Mutations in a minibinder directed at a RidA family protein

The target is a RidA family protein from Bacillaceae.

Target sequence: MKKEILTQNAPQPTGPYSQGLEADGFIFVSGQDGVHPNGELAGDSITEQTIACLKNIEQILKKAGAGLNDIVHMTCHLADLSKDNVYAFNQVYAAYFENVDSKPARITVGSVLMETSVEITAIAYRKKE

Starting minibinder sequence: VFVRDPRGRRIPLFLDRDKAGNPEVVVLRRDDDGDAQMETKVFDPETDDPRAIYEEALRRLLA

Predicted complex (target, then binder):
């Protein structure tokens, strides 16, 4: 059975999708971008937007009783996949996940994004048994 | 780059630029509830002392 996850500490859905969904120990976090919970851009730089994006994911997981250590996969979309942007993104990412024992599996790709520099979806897993 | 709070915890600092190209410092820390918090301080190199602005941003985050 699917269970919707919705927190005020992350941006509200702006379309026909759930903020997050939990099923049988798996947690699916919809694509989060570099905005604050009120929907405003977190800053002009990929550094600021990546921090906000990861915070949004973490807050959605927290609502489901999960955390960064439960993430199994991250799909990372960068609007500009230049070497400088990938470097800045990874600096933030590495710092954010510094204390996570097993880092998530990950892909990083360039994508056409409408208004933000970064968008990430996450899959987490918590064994209930 | 990082600094340490009084308890020895690492606080990452990121040197970056705003849209106009002005230097900025972005700080990532955890509050008492464990939630990530971000603060950004932008310099105007023509009127600001970058060293003083950087040190003040660090003091506010470490207070």
């Amino acid at each position: 059975m699917k269970k919707e996850i919705l927190t005020q500490n992350a941006p509200q859905p702006t379309g026909p999708y759930s903020q997050g969904l939990e099923a049988d120990g798996f947690i699916f976090v919809s694509g989060q971008d570099g905005v604050h919970p009120n929907g405003e851009l977190a800053g002009d730089s990929i550094t600021e937007q990546t921090i906000a994006c990861l915070k949004n994911i973490e807050q959605i997981l927290k609502k489901a009783g999960a955390g960064l250590n439960d993430i199994v996969h991250m799909t990372c979309h960068l609007a500009d996949l230049s070497k400088d942007n990938v470097y800045a993104f990874n600096q933030v990412y590495a710092a954010y996940f510094e204390n996570v024992d097993s880092k998530p599996a990950r892909i990083t790709v360039g994508s056409v994004l409408m208004e933000t520099s970064v968008e990430i979806t996450a899959i987490a897993y918590r064994k209930k048994e | 780059v990082f600094v340490r709070d009084p308890r020895g915890r690492r606080i990452p600092l990121f040197l970056d630029r705003d849209k106009a190209g002005n230097p900025e410092v972005v700080v990532l820390r955890r509050d008492d509830d464990g939630d990530a918090q971000m603060e950004t301080k932008v310099f105007d190199p023509e009127t600001d002392d970058p060293r003083a602005i950087y040190e003040e941003a660090l003091r506010r985050l470490l207070a």

All structures and changes in binding described here are computational predictions rather than measurements.

The first design applies p.Phe2Tyr/p.Asp18Asn/p.Glu24Ile/p.Leu58Ala to the starting binder. Only Glu24, on the third strand, has a steady partner, the like-charged target Glu48. With these mutations, the binder is expected to bind more tightly, and it becomes the running best. Ile24 grazes target Ser45 and Glu48, Asn18 grazes target Asp44, and binder Asp16 shifts its hydrogen bonding from target Ser45 to Thr47. Relief of charge repulsion is a plausible cause, although no mutation is tested alone.

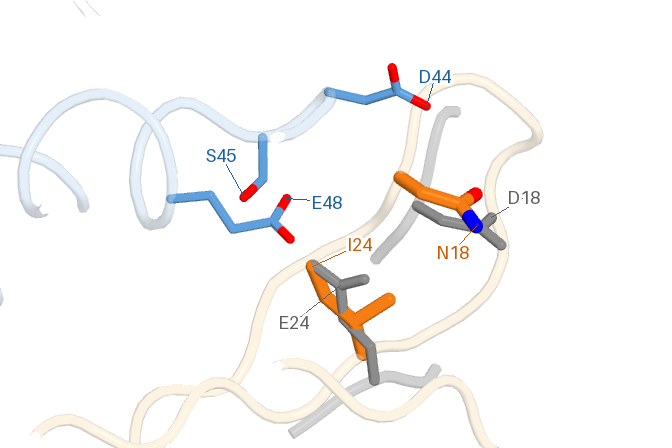
Binder p.Glu24Ile and p.Asp18Asn near target Asp44, Ser45 and Glu48, with old side chains in gray, new ones in orange and target residues in blue. In every panel, a dashed line is a polar contact in that particular model; some don't hold up in repeat predictions, and the text doesn't count them.

In p.Phe14Thr/p.Asp16Glu/p.Leu28Pro/p.Asp33Glu, binder Phe14 starts against target Thr47, Ile51, Gln91, Val92 and Ala95, Asp16 bonds to target Thr47, Leu28 meets target Ile51 and Tyr96, and Asp33 skims target Lys62. The predicted interaction loses much strength against the running best. No reliable binding arrangement emerges. Threonine probably covers too little nonpolar surface, and proline may disrupt the third strand.

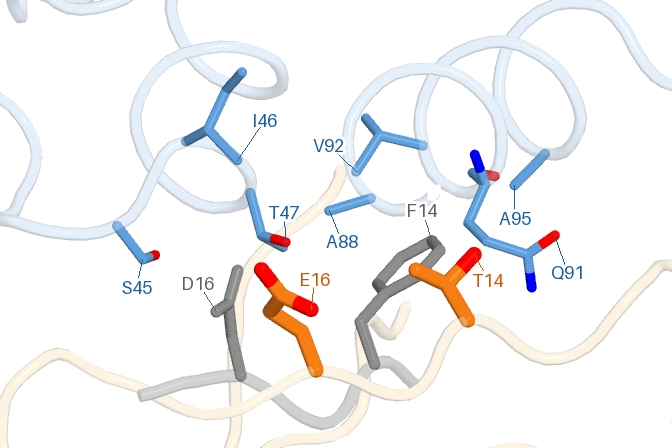
Binder p.Phe14Thr and p.Asp16Glu with target Ser45, Thr47, Gln91, Val92 and Ala95.

The design p.Phe14Lys/p.Lys19Asn/p.Val26Thr/p.Thr40Lys alters the same ring, along with binder Lys19 at target Asp44, Val26 against target Thr47 and Glu48, and Thr40, which hydrogen-bonds to that glutamate. Per the model, binding moves sharply downward from the running best. The binder cannot be placed with confidence, perhaps because charged and polar groups now face a largely nonpolar patch.

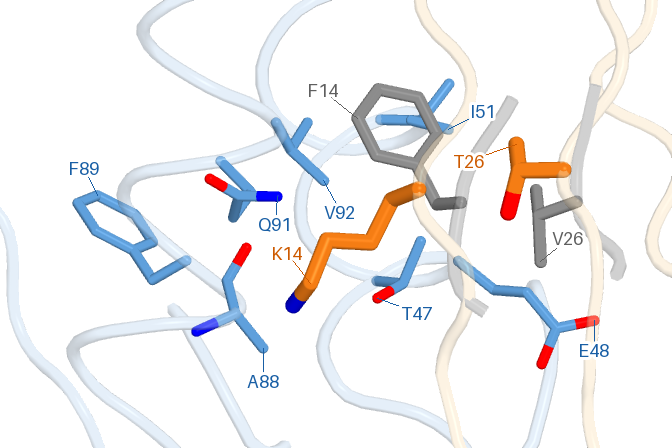
Binder p.Phe14Lys and p.Val26Thr, laid onto the earlier design's pose, with target Thr47, Glu48, Ile51, Gln91 and Val92.

With p.Arg17Tyr/p.Leu28Ala, the binder residues replaced are an arginine that brushes target Ser45 and the leucine resting on target Ile51 and Tyr96. This design is a predicted regression from the running best. Tyr17 keeps the slight contact, whereas Ala28 only just reaches Ile51 and loses Tyr96. Binder Met38 gains target Ala52, but this apparently does not make up for the nonpolar contact lost.

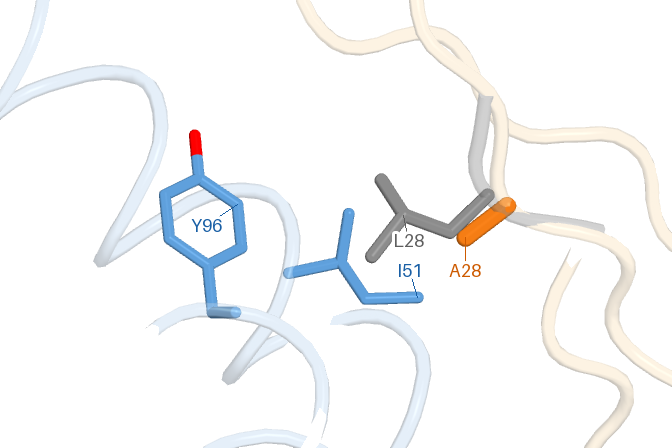
Binder p.Leu28Ala with target Ile51 and Tyr96.

The pair p.Phe14Lys/p.Val26Ala changes two binder residues that share target Thr47, the phenylalanine also reaching Ile51 and the helix bearing Val92. When it is applied, modelled contact with the target should weaken greatly. No dependable complex is obtained. Lysine lacks the ring's broad face and alanine is shorter than valine, so the hydrophobic center of the interface is probably left unfilled.

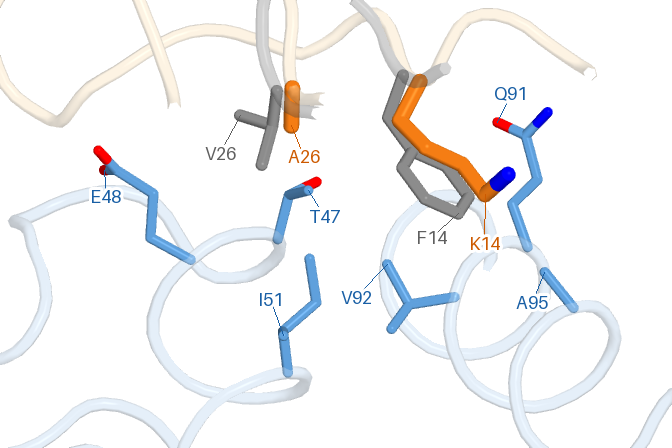
Binder p.Phe14Lys and p.Val26Ala with target Thr47, Glu48, Ile51, Gln91, Val92 and Ala95.

In p.Pro12Arg/p.Ile24Lys, the outgoing proline lies on target Ala95 and the isoleucine lightly meets target Ser45 and Glu48. With these mutations, the binder is expected to bind less tightly than the running best. Arg12 retains Ala95 and forms a salt bridge with target Glu98, while Lys24 bridges to target Asp44 and Glu48. However, binder Asp16 loses its hydrogen bonds to target Thr47 and approaches the like-charged Glu48. Exposed salt bridges may be poor compensation for that shift.

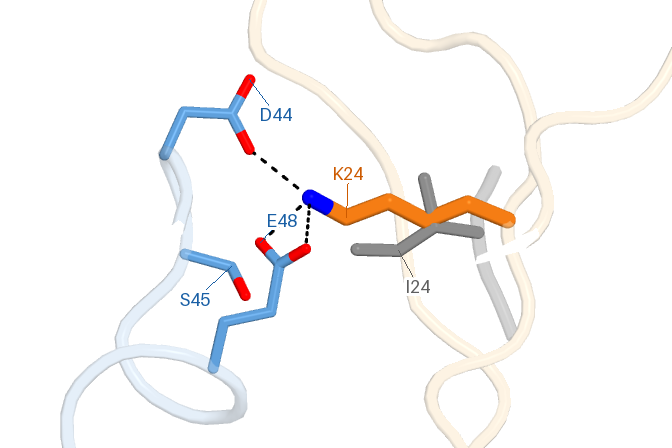
Binder p.Ile24Lys with target Asp44, Ser45 and Glu48.

The mutations p.Glu39Asp/p.Asp44Pro fall on the binder's fourth strand and the following loop, where neither residue has a steady target contact. The predicted interaction gains strength over the running best, and both mutations are carried forward. The new residues also stay clear of the target, so contacts do not explain the gain. Proline might stiffen the loop, but this is conjecture.

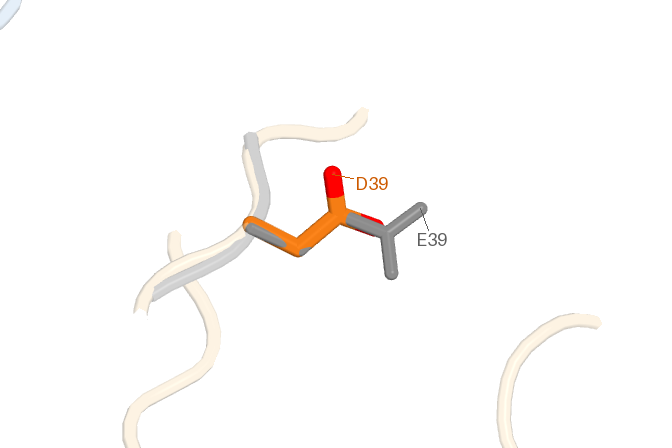
Binder p.Glu39Asp, with no target residue close enough to be drawn.

The design p.Lys19Arg/p.Leu28Tyr/p.Ala36Glu/p.Met38Arg replaces binder Lys19 at target Asp44 and three residues that together cover target Glu48, Ile51, Lys55 and Tyr96. Per the model, binding falls far below the running best. Arg19 adds a salt bridge to Asp44 and Tyr28 extends to Lys55, but Glu36 loses Tyr96 and the backbone hydrogen bond to Lys55, and Arg38 holds no steady contact. Binder Asp35 and Thr40 also lose hydrogen bonds, although Val42 gains target Glu48. Charges on the nonpolar face of the fourth strand probably loosen it from the target.

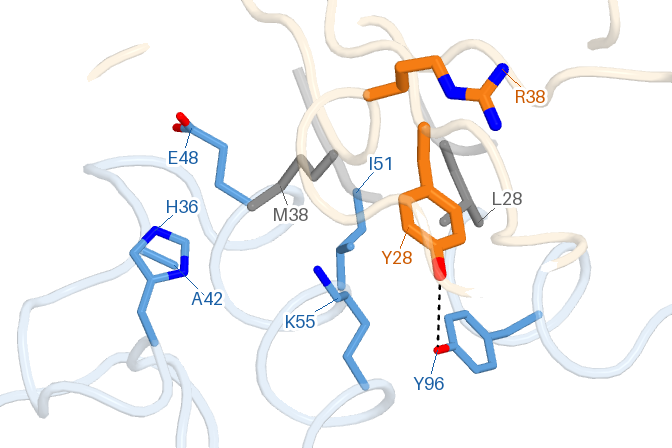
Binder p.Leu28Tyr and p.Met38Arg with target Glu48, Ile51, Lys55 and Tyr96.

Both sites in p.Ile53Met/p.Leu61Phe lie in the binder's helix, without steady contact with the target. This design is a predicted improvement on the running best and takes its place. Neither new side chain engages the target, but binder Tyr2 now rests against target Glu98. Repacking within the binder could adjust how its sheet is presented, though the contacts leave the cause uncertain.

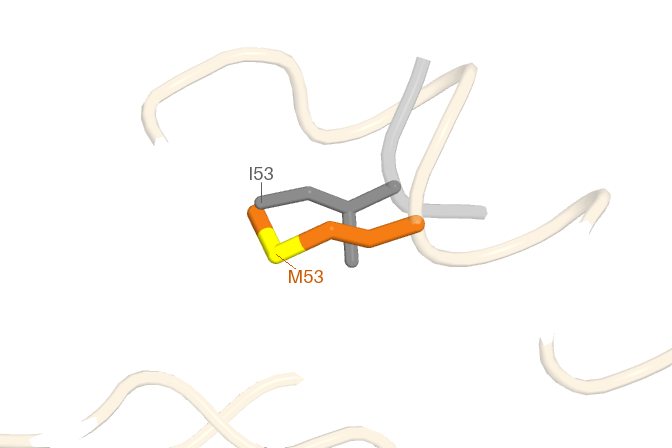
Binder p.Ile53Met, with no target residue near enough to be shown.

The pair p.Arg17Leu/p.Asn18Ala changes the end of the binder's second strand, which makes glancing contacts with target Ser45 and Asp44. When it is applied, predicted binding should weaken relative to the running best. Both contacts disappear, while binder Ile24 settles against target Glu48. Polar side chains may suit this exposed edge better, although such small contact changes are a thin explanation.

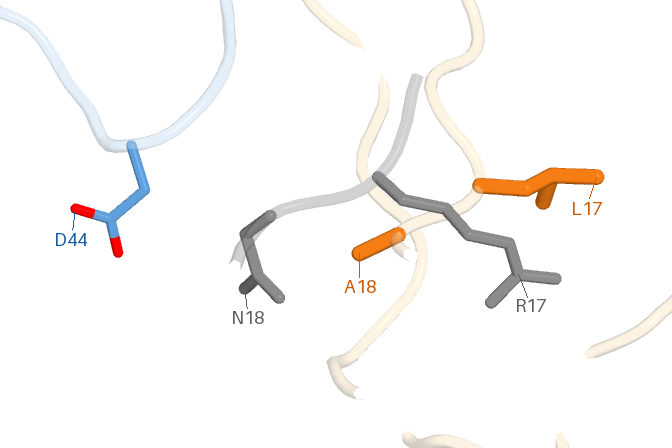
Binder p.Arg17Leu and p.Asn18Ala near target Asp44.

In p.Pro12Thr/p.Phe14His/p.Ile24Lys/p.Gln37Thr, binder Pro12 and Phe14 start on the nonpolar patch around target Ala95, Ile24 skims target Ser45 and Glu48, and Gln37 skims target Lys55. With these mutations, the binder is expected to bind far less tightly than the running best. Thr12 keeps Ala95 and Lys24 again forms its salt bridges, but His14 retains only target Thr47 and Val92. Thr37 makes no contact, and binder Tyr2 lets go of target Glu98. A smaller, more polar ring seems an inadequate substitute for phenylalanine.

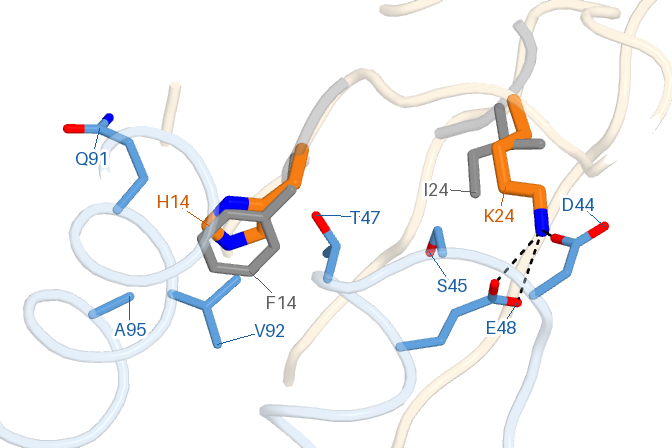
Binder p.Phe14His and p.Ile24Lys with target Asp44, Thr47, Glu48, Gln91, Val92 and Ala95.

The design p.Gln37Val/p.Glu46Asp exchanges a binder glutamine that brushes target Lys55 and a loop glutamate with no steady partner. The predicted interaction keeps about the strength of the running best, and the mutations are not retained. Neither new residue holds a target contact, which suggests that the touch on Lys55 from position 37 contributes little.

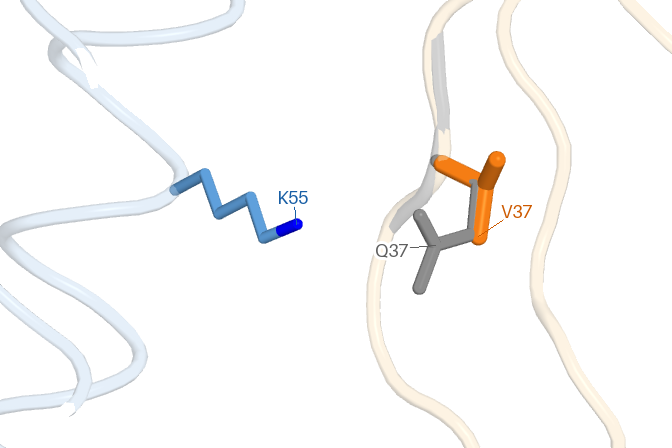
Binder p.Gln37Val near target Lys55.

The mutations p.Asp16Ser/p.Thr40Glu concern two hydrogen-bonding binder residues, Asp16 at the backbone and side chain of target Thr47, and Thr40 at target Glu48. Per the model, binding moves downward from the running best. Ser16 only grazes target Ser45 and Thr47, and Glu40 sets a negative charge beside Glu48. Aspartate is well suited to capping the start of a helix, where Thr47 lies, so both lost capping and new repulsion may contribute.

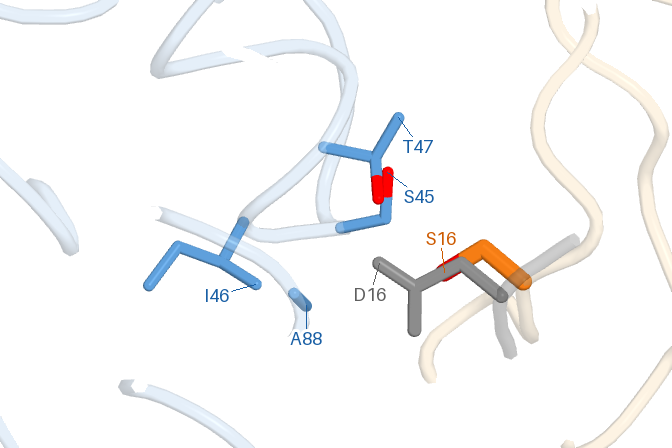
Binder p.Asp16Ser with target Ser45, Ile46, Thr47 and Ala88.

With p.Tyr2Ile/p.Lys19Arg, the binder exchanges a tyrosine that now hydrogen-bonds to target Glu98 and a loop lysine that lies against target Asp44 with a backbone hydrogen bond. The prediction shows essentially no change from the running best, which stays in place. Ile2 loses Glu98, while Arg19 preserves the lysine's contacts and adds a salt bridge to Asp44. The two effects may cancel, or both may be small.

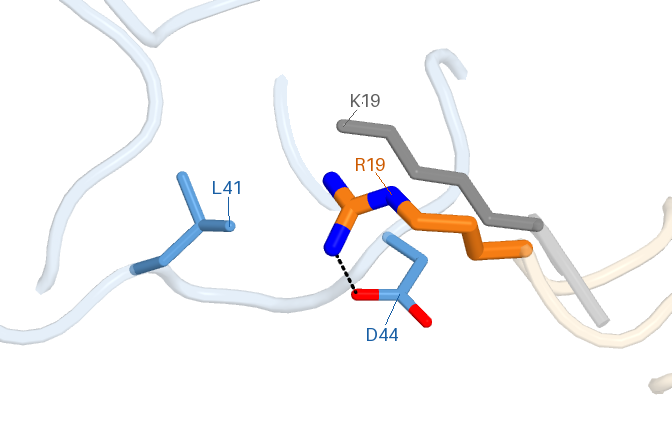
Binder p.Lys19Arg with target Leu41 and Asp44.

The design p.Arg10Asn/p.Asn18Asp/p.Lys19Glu/p.Arg30Phe involves binder Arg10 and Arg30, which form salt bridges with target Glu98 and Glu58 respectively, and the two residues beside target Asp44. When it is applied, modelled binding should become much weaker than in the running best. No trustworthy placement is found. Removing three positive charges and adding two negative ones probably sets the binder against the acidic rim of the site.

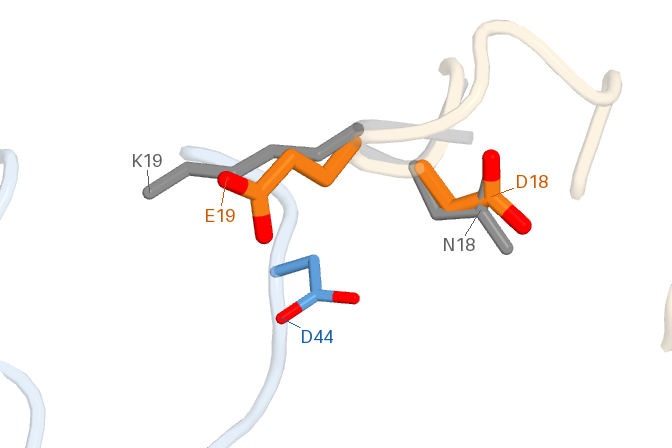
Binder p.Lys19Glu and p.Asn18Asp near target Asp44.

In p.Phe14Glu/p.Ile24Thr/p.Val26Pro/p.Arg30Lys, binder Phe14 starts on the central patch, Ile24 and Val26 lie by target Glu48, and Arg30 pairs with target Glu58. With these mutations, the binder is expected to bind much less tightly than the running best. Its position on the target is unresolved. Burying a carboxylate near target Ile51 and Val92 would be costly, and proline removes a backbone hydrogen-bond donor from the strand.

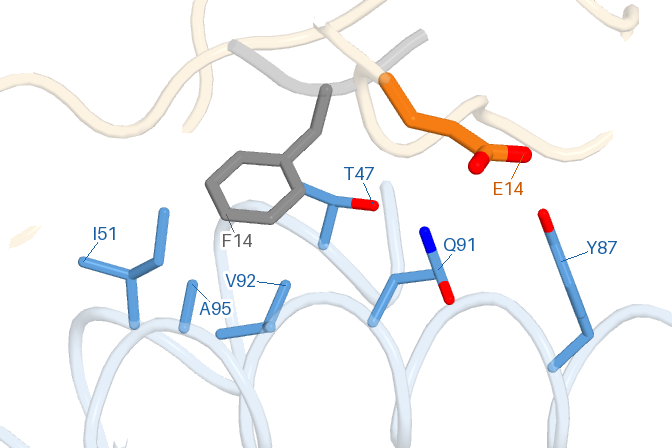
Binder p.Phe14Glu, laid onto the earlier design's pose, with target Thr47, Ile51, Gln91, Val92 and Ala95.

The design p.Arg10Met/p.Val26Ala/p.Leu28Gln/p.Ala36Val alters the binder's salt bridge to target Glu98 and three nonpolar residues spanning target Thr47, Glu48, Ile51, Lys55 and Tyr96. The predicted interaction loses a great deal of strength against the running best. Met10 has no steady partner, Ala26 makes only faint contacts, and Gln28 keeps Tyr96 but not Ile51. Val36 preserves Tyr96 and the backbone bond to Lys55, yet no longer nestles against that lysine. The losses probably accumulate.

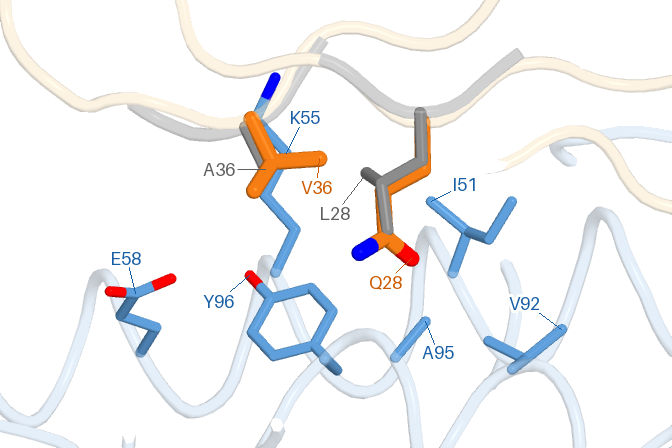
Binder p.Ala36Val and p.Leu28Gln with target Ile51, Lys55, Glu58 and Tyr96.

The pair p.Asp16Tyr/p.Ala36Trp places aromatic rings where binder Asp16 bonds to target Thr47 and Ala36 sits against target Lys55 and Tyr96. Per the model, binding drops steeply from the running best. Tyr16 gives up Thr47 for a hydrogen bond to target Glu48, and Trp36 adds one to target Glu58. Elsewhere, binder Phe14 loses target Ala95 and Lys19 loses target Asp44, which suggests that the added bulk displaces the sheet.

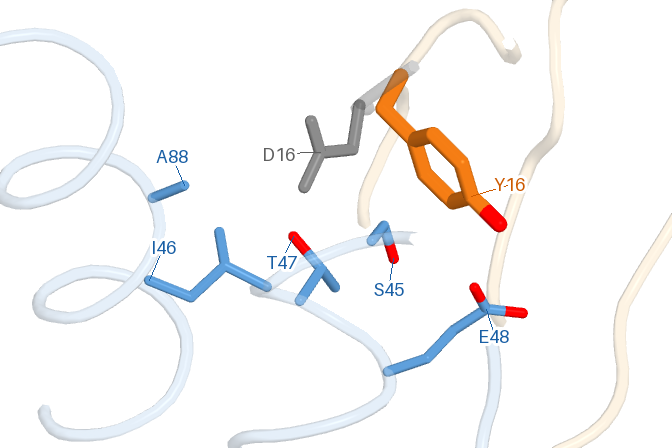
Binder p.Asp16Tyr with target Ser45, Thr47 and Glu48.

The mutations p.Leu28Val/p.Ala36Gly shorten two binder residues that share target Tyr96, the leucine also meeting target Ile51 and the alanine target Lys55. This design is a large predicted regression from the running best. It yields no credible bound arrangement. Valine probably lacks the necessary reach, while glycine removes a contacting methyl group and may make the strand too flexible.

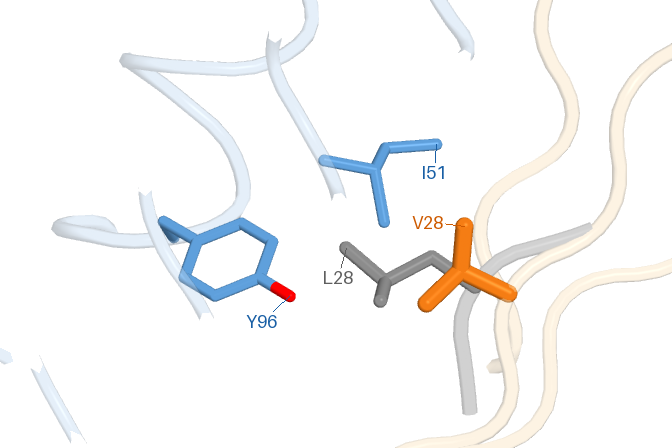
Binder p.Leu28Val with target Ile51 and Tyr96.

The best design overall carries p.Phe2Tyr/p.Asp18Asn/p.Glu24Ile/p.Glu39Asp/p.Asp44Pro/p.Ile53Met/p.Leu58Ala/p.Leu61Phe. It is predicted to bind far better than the starting binder, with a confidently modelled interface.

Final minibinder sequence: VYVRDPRGRRIPLFLDRNKAGNPIVVVLRRDDDGDAQMDTKVFPPETDDPRAMYEEAARRFLA

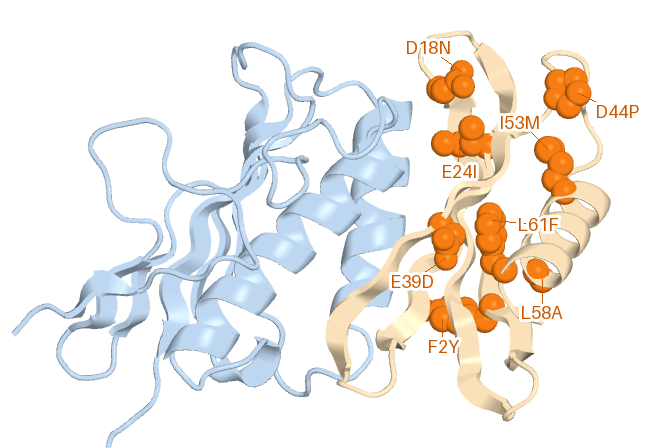
The whole final complex, with the target in pale blue, the binder in pale orange and side chains that differ from the start as orange spheres.

The predictions favor a binder sheet with a closely fitted nonpolar center. Phe14 covers target Thr47, Ile51, Gln91, Val92 and Ala95, supported by binder Pro12, Val26 and Met38, while Leu28 and a small Ala36 meet target Tyr96. Every design replacing Phe14, Val26, Leu28 or Ala36 fares worse, although always alongside other mutations. Around this center, the model favors binder Asp16 capping target Thr47, a neutral hydrogen-bonding Thr40 and an uncharged Ile24 near target Glu48, and lysine or arginine at position 19 beside target Asp44. Binder Arg10, Arg30 and Asp35 supply complementary charges for target Glu98, Glu58 and Lys62, respectively.

The predictions disfavor charged or shortened residues in the center, proline in the third strand, bulky rings at binder positions 16 and 36, and added acids facing target Asp44 or Glu48. New salt bridges do not appear to repay lost packing or hydrogen bonds. The favored designs leave the central residues intact and change the rim and the body of the binder.